Substitutions in an antibody Fv designed against a PemK/MazF family toxin

The target is a PemK/MazF family toxin of a type II toxin-antitoxin system, from the Bacteroidota/Chlorobiota group.

Target sequence: MKKGDIVIVPFPFTDLSSQKRRPACVLLNTKIDVVLAFISTKLYYEPAFSIRLNPSDENGLKRESIIRIDKIVTLDSELVIGKLGEISSNEILELNNKMISCYRLKNYNP

Starting Fv, with heavy (HC) and light (LC) chains each numbered sequentially: VH: EVQLVESGPSLVKPSQTLSLTCSVTGDSITKYQWNWIRKFPGNKLEFMGYINSLGNTLYKPSLKSRISITRDTSKNQYFLQLNSVTAEDTATYYCARVWGRGNFGNGIFLYWGQGTSVTVSS VL: DIQMTQTTSSLSASLGDGITISCRASQDIDKDLNWYQQKPDGTVKLLIYYTSRLNSGVPSRFSGSGSGTDYSLTISNLEQEDIATYFCQQYYSDIPTFGGGTKLEIK

Backbone model:
């Protein structure tokens, strides 16, 4: 698994009694754990915290969706059920730019 | 370019096993989910089953007792076996690749082979 | 299984006309519906996915609409190359199912 992979996971991770499944975008793979941003079909969310995804052959999504960059979770890598696809290079760039802005990140090393 | 080509016998006797090959070019079969779909006389299409990028299979329940889908990753091919055929299995058989670069498909059939016609008759 | 019904099995129309092909599902499929074109030579192409989204390279004279159980494909400004059989297909369930097809002939 790598950054930009779209995977299926148990949902909600914060409610372990649920048997529902949700797509999520991989942000980081530590080998033991995976850090994910959830994907939602509720398109009417704050644009600054979301990346629009249209279904494509590359990403494997069934419906128009958004990546919720404000909905991040760490899961045991063994809980990943499967991979739908990958976001595009352009979507990676948008993800990076919005995460930098949303979380107010700067590399500053004078 | 991704291309799918079905091959196999055009005539199979009742009670025998129908065996078909789908040869894939343009990408690796380990990247996607691969399907068999058939069209009966009268234009009725039926999804038969798939093999995903991990080698796991799903079959239409009505076929489950007599269908097998396998693959040979070294030849970039996947296969259909349908046991105990009858005249009702007369159809054009298609291989198809599902939408999505992963092991979990979504039922959008993006690329289709040309189809191979199979008649089951004595 | 979700049954998909195309009540019209064949249509005849003139070049330049518009036509609409209907598809009905036995239950709500939440717009998880595709349209395929099969040419007389047997070639199958995905036209439309998710009810209304055109696949790459599909002419804009093709459009799709619908919700719930009722869906349609519209072809405007019919051309000779549109002679084909058109199939709807749901992907709401794990077992996809297809409509019976609508054959389009052009006079």
């Amino acid at each position: 698994m790598k950054k930009g992979d779209i995977v299926i996971v148990p949902f909600p991770f914060t409610d372990l009694s649920s048997q529902k499944r949700r797509p999520a975008c991989v942000l980081l793979n530590t080998k033991i754990d995976v850090v994910l941003a959830f994907i939602s079909t509720k398109l009417y969310y704050e644009p600054a915290f979301s990346i629009r995804l249209n279904p494509s052959d590359e990403n494997g999504l069934k419906r128009e969706s958004i990546i919720r960059i404000d909905k991040i979770v760490t899961l045991d890598s063994e809980l990943v059920i499967g991979k739908l696809g990958e976001i595009s290079s352009n979507e990676i760039l948008e993800l990076n730019n919005k995460m930098i802005s949303c979380y107010r990140l700067k590399n500053y090393n004078p | 370019e991704v291309q799918l080509v079905e091959s196999g016998p055009s005539l199979v006797k009742p009670s025998q096993t129908l065996s078909l090959t789908c040869s894939v070019t343009g990408d690796s079969i380990t990247k996607y989910q691969w399907n068999w779909i058939r069209k009966f006389p009268g234009n009725k299409l039926e999804f038969m089953g798939y093999i995903n990028s991990l080698g796991n299979t799903l079959y239409k329940p009505s076929l489950k007792s007599r269908i097998s889908i396998t693959r040979d990753t070294s030849k970039n091919q996947y296969f259909l076996q349908l046991n105990s055929v009858t005249a009702e299995d007369t159809a054009t058989y298609y291989c198809a690749r599902v939408w999505g670069r992963g092991n979990f498909g979504n039922g959008i059939f993006l690329y289709w082979g040309q189809g191979t016609s199979v008649t089951v008759s004595s | 299984d979700i049954q998909m019904t195309q009540t019209t099995s064949s249509l005849s129309a003139s070049l330049g006309d518009g036509i609409t092909i209907s598809c009905r599902a036995s239950q709500d499929i939440d717009k998880d519906l595709n349209w395929y074109q099969q040419k007389p030579d047997g070639t199958v192409k995905l036209l439309i996915y998710y009810t209304s989204r055109l696949n790459s390279g599909v002419p804009s004279r093709f459009s799709g609409s619908g919700s719930g159980t009722d869906y349609s494909l519209t072809i405007s400004n019919l051309e000779q190359e549109d002679i084909a059989t058109y199939f709807c297909q749901q992907y709401y369930s794990d077992i996809p199912t297809f409509g019976g097809g609508t054959k389009l002939e052009i006079k």

All structures and outcomes are computed predictions, with no laboratory measurement behind them.

Round 1. With HC G102V/N103Y in place, the binder is predicted to bind far worse than the starting baseline. In CDR-H3, HC G102 grazes target K83 and L84, while HC N103 lies against target G82 and K83 and hydrogen-bonds to the K83 backbone. The variant cannot be placed reliably. Added bulk may disrupt this close approach to a target strand, though either substitution could be responsible.

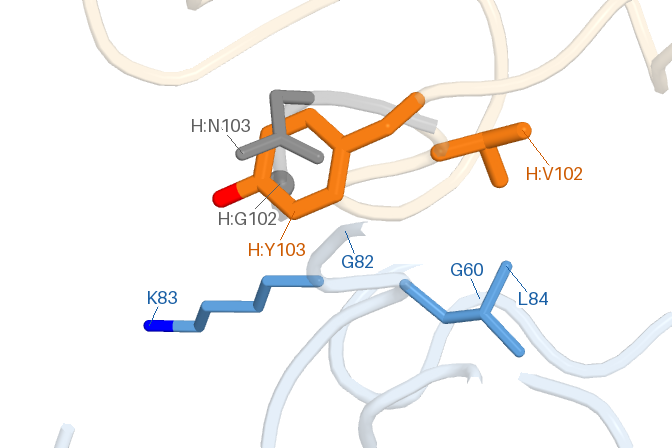
HC G102V/N103Y laid onto the earlier pose near target G82, K83 and L84, with old side chains gray, new ones orange and target residues blue. Here and below, any dashes link polar atoms that lie close in one sampled model; a bond that most other predictions lack is treated as absent in the text.

Round 2. HC V98T/I108M improves predicted binding. Both positions lie in CDR-H3: residue 98 only brushes target D57 before and after, and residue 108 has no lasting contact in either form. Elsewhere, HC R101 gains a backbone hydrogen bond with target E58, and LC D30 loses its salt bridge to target R63. The contacts offer no clear explanation for the gain. Both substitutions enter the baseline.

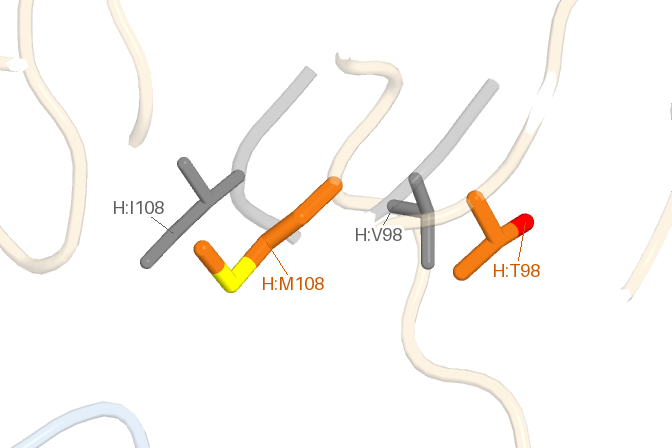
HC V98T/I108M, with no target residue near enough to draw.

Round 3. When HC G100K/F104W is modelled, the complex is strongly destabilized. In the baseline CDR-H3, the backbone of HC G100 hydrogen-bonds with target D57, and HC F104 rests against target I8 and the I81–L84 strand. No dependable pose emerges for the variant. Both substitutions add bulk, so crowding at either site is plausible. Neither is kept.

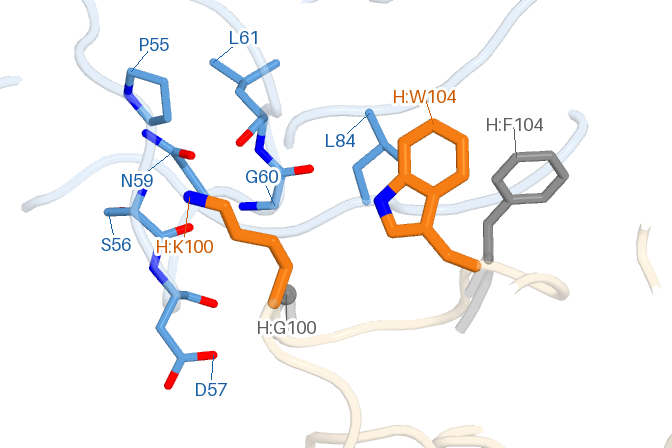
HC G100K/F104W laid onto the earlier pose near target D57, G60 and L84.

Round 4. With HC Y32R/LC Y49A, the binder is expected to bind better. In CDR-H1, a tyrosine that skims target D57 becomes an arginine that forms salt bridges with target D57 and E58 and hydrogen-bonds to the D57 backbone. The LC framework substitution removes packing on target P55 and K62, and LC R53 now meets P55. Arginine suits the acidic pair, but this round cannot assign the gain to either substitution. Both are carried forward.

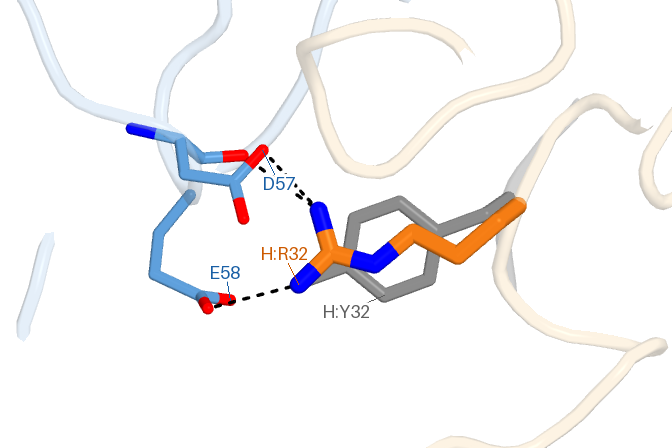
HC Y32R beside target D57 and E58.

Round 5. HC L110F/LC Y91H does essentially nothing to predicted binding. At HC 110, in CDR-H3, phenylalanine lies against target D57 as leucine does. At LC 91, in CDR-L3, both tyrosine and histidine make only glancing contact with target K62. The similar contacts fit the similar outcome, and the baseline stands.

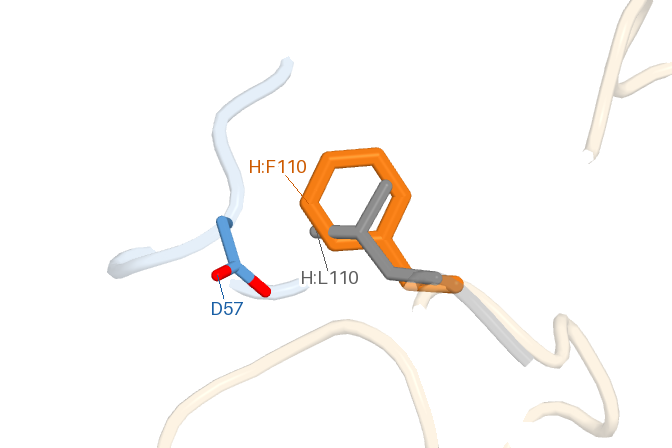
HC L110F beside target D57.

Round 6. Modelling HC R101K/LC R53Y gives a much less stable complex. In CDR-H3, lysine preserves the arginine's salt bridge to target E58 and backbone bond to target L84, and adds a salt bridge to target E86. In CDR-L2, tyrosine gives up packing on target P55 and a hydrogen bond to the target K62 backbone, and leans on target R63 instead. HC F104 also loses contact with L84. These shifts do not readily explain so large a drop. The pair is discarded.

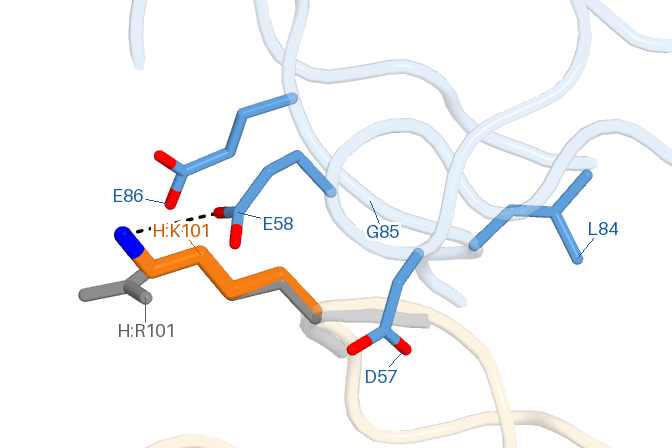
HC R101K with target D57, E58, L84 and E86.

Round 7. With HC N106Y, the binder is predicted to bind better. The asparagine at this CDR-H3 position has no persistent target contact, whereas tyrosine packs against target L61, K62 and L84. HC W99 also gains a hydrogen bond to the L61 backbone. The ring probably helps by covering a nonpolar patch formed by the two leucines and the lysine's aliphatic stem. HC Y106 joins the baseline.

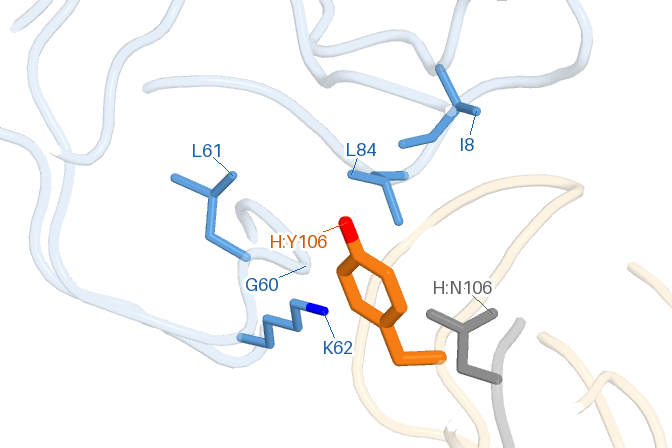
HC N106Y with target L61, K62 and L84.

Round 8. HC G100I/N103W sharply reduces predicted binding. The baseline residues hydrogen-bond with target D57 and K83, respectively, and the variant has no well-defined pose. As in rounds 1 and 3, large side chains may obstruct the approach of the CDR-H3 backbone, although the two effects cannot be separated. The baseline is retained.

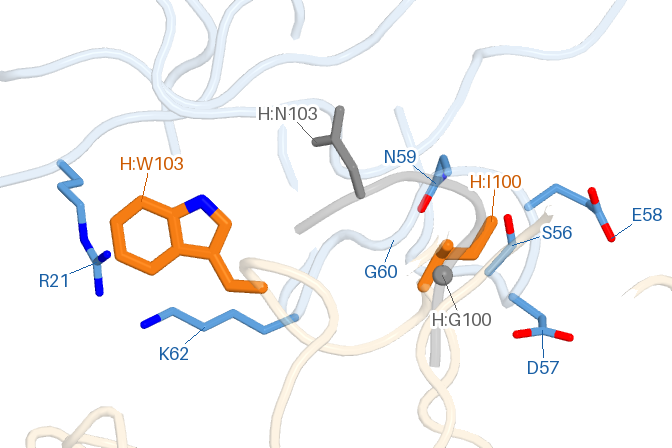
HC G100I/N103W laid onto the earlier pose near target D57, G60 and K62.

Round 9. When HC G100S/L110P is modelled, the complex is greatly weakened. HC S100 touches target G60 but lacks the glycine's hydrogen bonds to target D57, and HC P110 loses the leucine's packing on D57. The salt bridges from HC R97 to D57 and from HC R32 to target E58 also disappear. Either serine's added bulk or proline's backbone constraint could loosen the hold on this acidic loop. Neither is adopted.

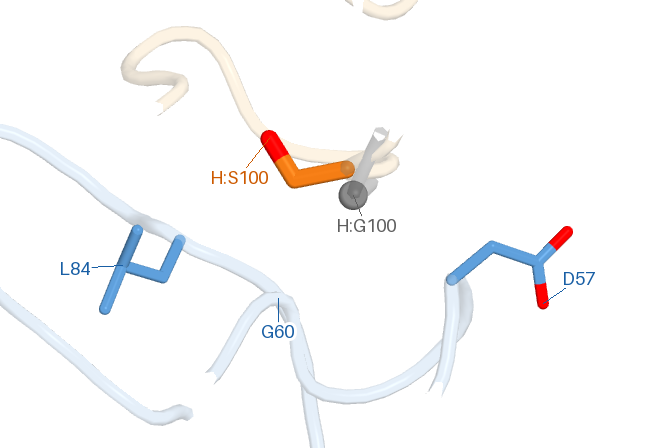
HC G100S with target D57, G60 and L84.

Round 10. With HC R32S/LC D94T, predicted binding is about the same. Serine gives up the arginine's salt bridges to target D57 and E58, and threonine, in CDR-L3, gives up the aspartate's salt bridge to target R21. New backbone bonds from HC R101 to D57 and from HC G102 to target L84 replace those made by HC G100 and R101. The lost ion pairs appear dispensable, perhaps because the loop adjusts. The baseline is unchanged.

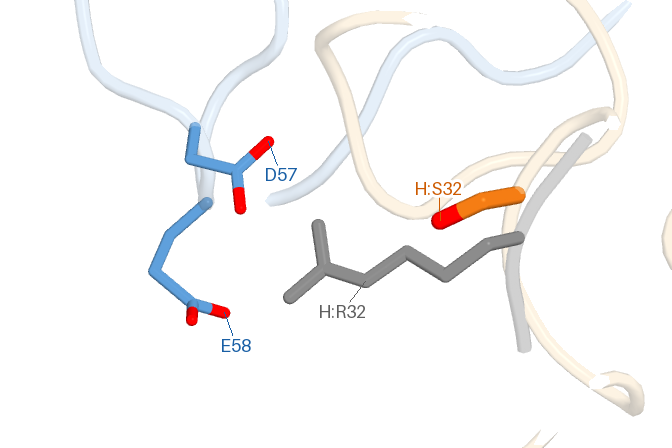
HC R32S beside target D57 and E58.

Round 11. HC R32Y/Y106L reduces predicted binding. The restored HC Y32 only grazes target D57, and HC L106 keeps contact with target K62 but no longer reaches target L61 or L84. Since round 10 tolerates the loss of HC R32, reduced coverage at 106 is a plausible cause, though a penalty specific to Y32 is not excluded. The variant is set aside.

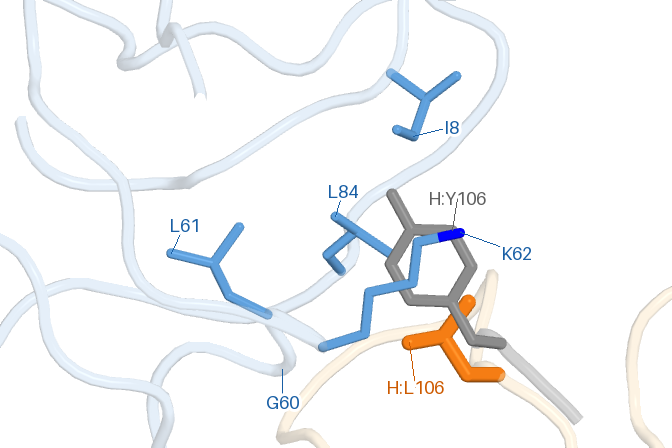
HC Y106L with target L61, K62 and L84.

Round 12. In the model of HC N103E/M108I, the complex is essentially unaffected. Glutamate retains the asparagine's hydrogen bonds to the target K83 backbone and adds packing on target G82 and K83. Isoleucine makes less contact with target K62 than methionine does in the current baseline. Position 103 thus seems to accept another flexible polar residue, unless the two effects cancel. Neither substitution is kept.

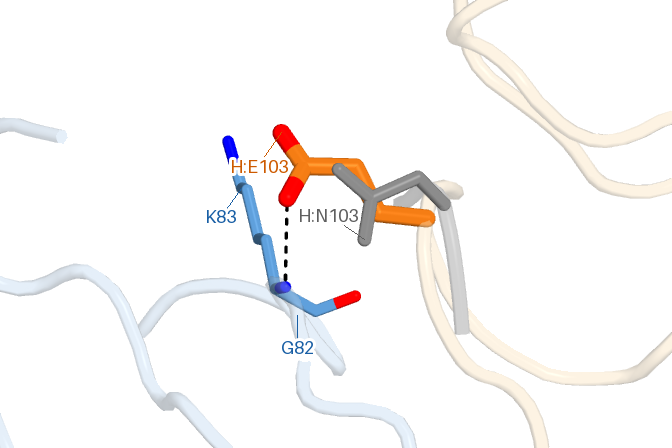
HC N103E beside target G82 and K83.

Round 13. With LC Y50E/D94F, the binder is expected to bind far worse. In CDR-L2, LC Y50 lies against target K62 and R63 and hydrogen-bonds to R63; glutamate forms a salt bridge with R63 but loses K62. LC F94 trades the salt bridge to target R21 for packing, and the contacts of HC R32 thin out. Because round 10 tolerates the loss of LC D94, the cost may come from removing the ring at 50 or adding one at 94. The baseline stands.

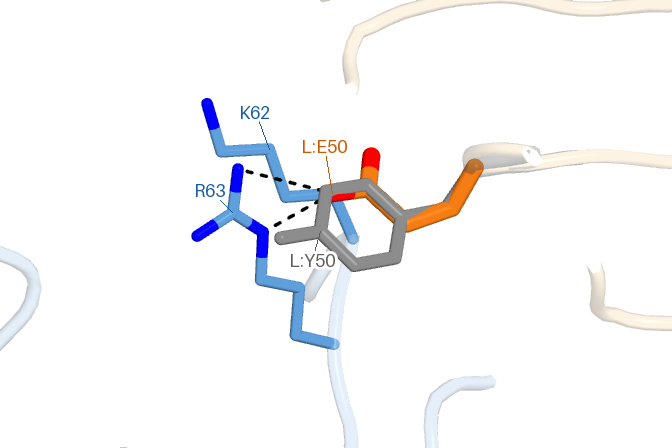
LC Y50E beside target K62 and R63.

Round 14. HC Y106G lowers predicted binding. Glycine makes none of the tyrosine's contacts with target L61, K62 and L84. Nearby, HC F104 loses both its backbone bond to target K83 and its packing on L84. This suggests that the ring at 106 covers the patch and also helps seat the neighboring loop residues. Tyrosine is retained.

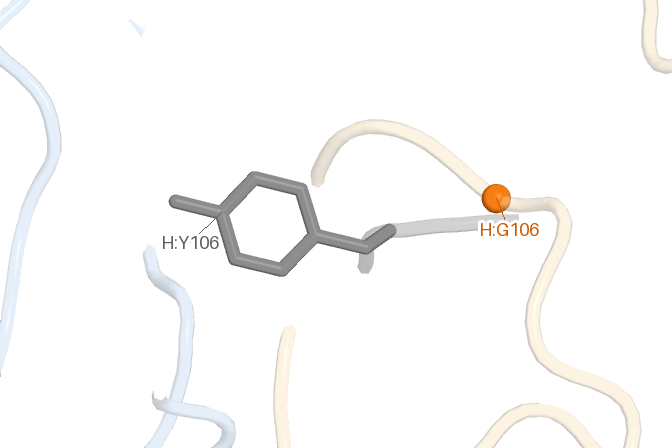
HC Y106G, with the old binder laid onto the new pose and no target residue near enough to draw.

Round 15. When HC F104Y/Y106F is modelled, the complex is about as stable as before. HC Y104 keeps the packing on target I8, I81, G82 and L84 and adds a hydrogen bond to target R21. HC F106 still covers target K62 and L84, though not L61. The rings seem to matter more than the placement of the hydroxyl. The baseline is unchanged.

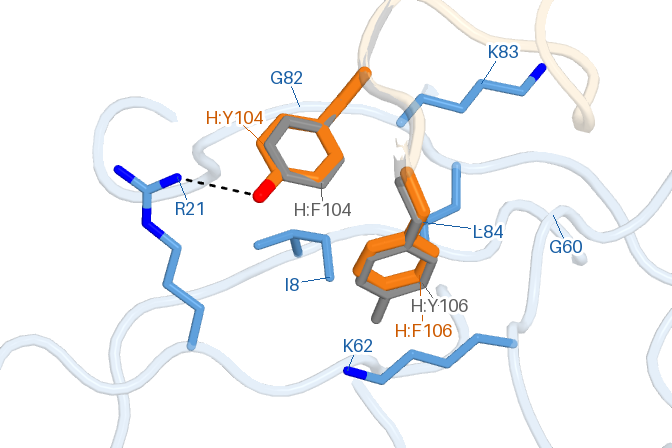
HC F104Y/Y106F with target I8, R21, K62, G82 and L84.

Round 16. With HC R32G, the binder is predicted to bind about as well. All contacts from this position to target D57 and E58 vanish, and the CDR-H3 backbone bonds rearrange as in round 10. The arginine's salt bridges therefore appear to add little. The gain in round 4 may instead reflect removal of a tyrosine at HC 32, LC 49 or both. HC R32 stays in the baseline.

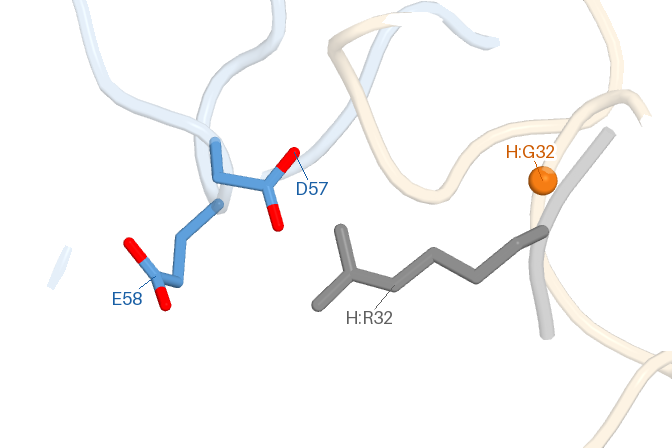
HC R32G beside target D57 and E58.

Round 17. HC Y106P reduces predicted binding. Proline only skims target G60, leaving the tyrosine's contacts with target L61, K62 and L84 unmade, and HC F104 again loses L84. As with asparagine, leucine and glycine, the residue probably covers too little of the patch. It is not adopted.

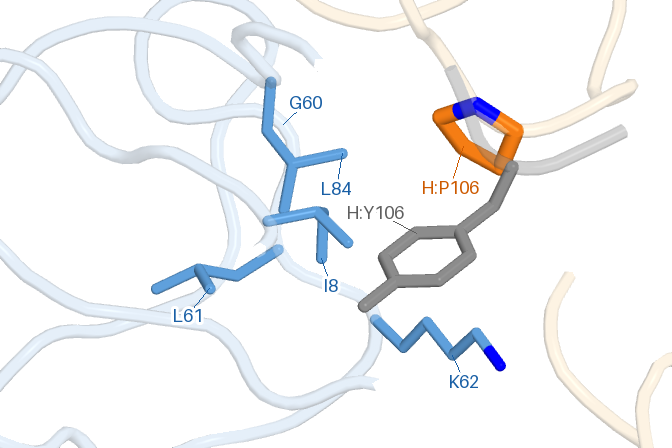
HC Y106P with target G60, L61, K62 and L84.

Round 18. When HC G100L is modelled, the complex is severely destabilized. Glycine hydrogen-bonds through its backbone to target D57, whereas the leucine variant yields no reliable pose. This single substitution shows that a change at 100 can suffice for a large predicted loss. Together with the lysine, isoleucine and serine variants, it suggests that the site lacks room for a side chain or needs glycine's backbone flexibility. Glycine is retained.

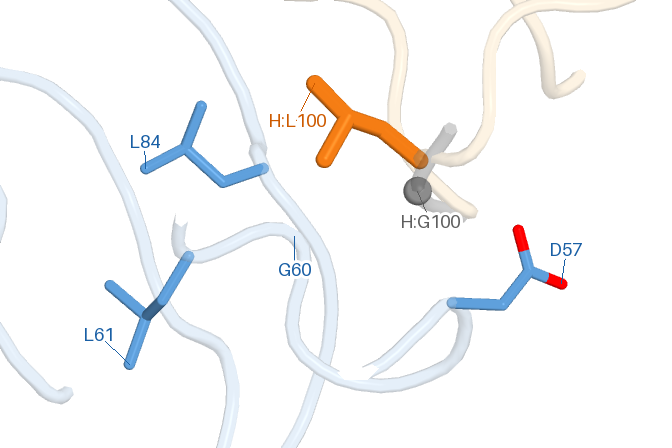
HC G100L near target D57, G60, L61 and L84.

The best design is the baseline reached in round 7, carrying HC Y32R/V98T/N106Y/I108M and LC Y49A. It is predicted to bind far better than the starting Fv, with a confidently modelled interface.

Final sequence: VH: EVQLVESGPSLVKPSQTLSLTCSVTGDSITKRQWNWIRKFPGNKLEFMGYINSLGNTLYKPSLKSRISITRDTSKNQYFLQLNSVTAEDTATYYCARTWGRGNFGYGMFLYWGQGTSVTVSS VL: DIQMTQTTSSLSASLGDGITISCRASQDIDKDLNWYQQKPDGTVKLLIAYTSRLNSGVPSRFSGSGSGTDYSLTISNLEQEDIATYFCQQYYSDIPTFGGGTKLEIK

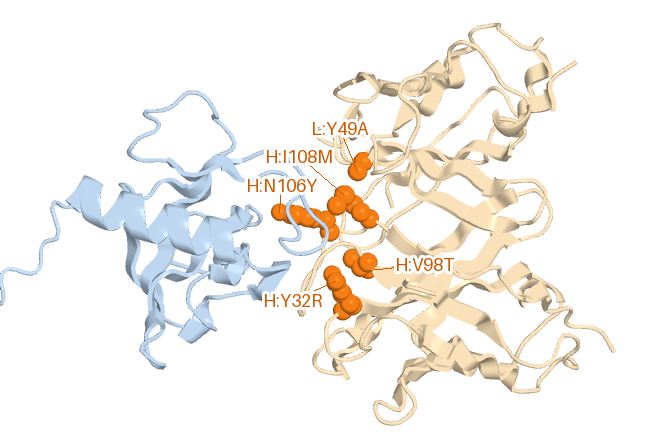
The final complex, with the target pale blue, the binder pale orange and side chains that differ from the start as orange spheres.

The predictions favor a CDR-H3 that spans the target's P55–R63 loop and I81–E86 strand. They support glycine at HC 100, against target D57, and an aromatic ring at HC 106, over the target L61/K62/L84 patch. HC 104 accommodates phenylalanine or tyrosine against target I8, I81 and L84, and HC 103 accommodates asparagine or glutamate along the target K83 backbone. HC W99 on the target loop and HC R97 at D57 also carry the modelled interface, although neither is varied. HC R101, between target E58 and E86, and LC Y50 and R53, along the loop, are best left in place, since the paired substitutions that replace them fare badly.

The predictions disfavor any tested side chain at HC 100, nonaromatic residues at HC 106 and, on the evidence of paired substitutions only, added bulk at HC 102 and 103 or tryptophan at HC 104. The salt bridges from HC 32 and LC 94 appear optional. Overall, close backbone fit and aromatic packing are favored over additional charge pairs.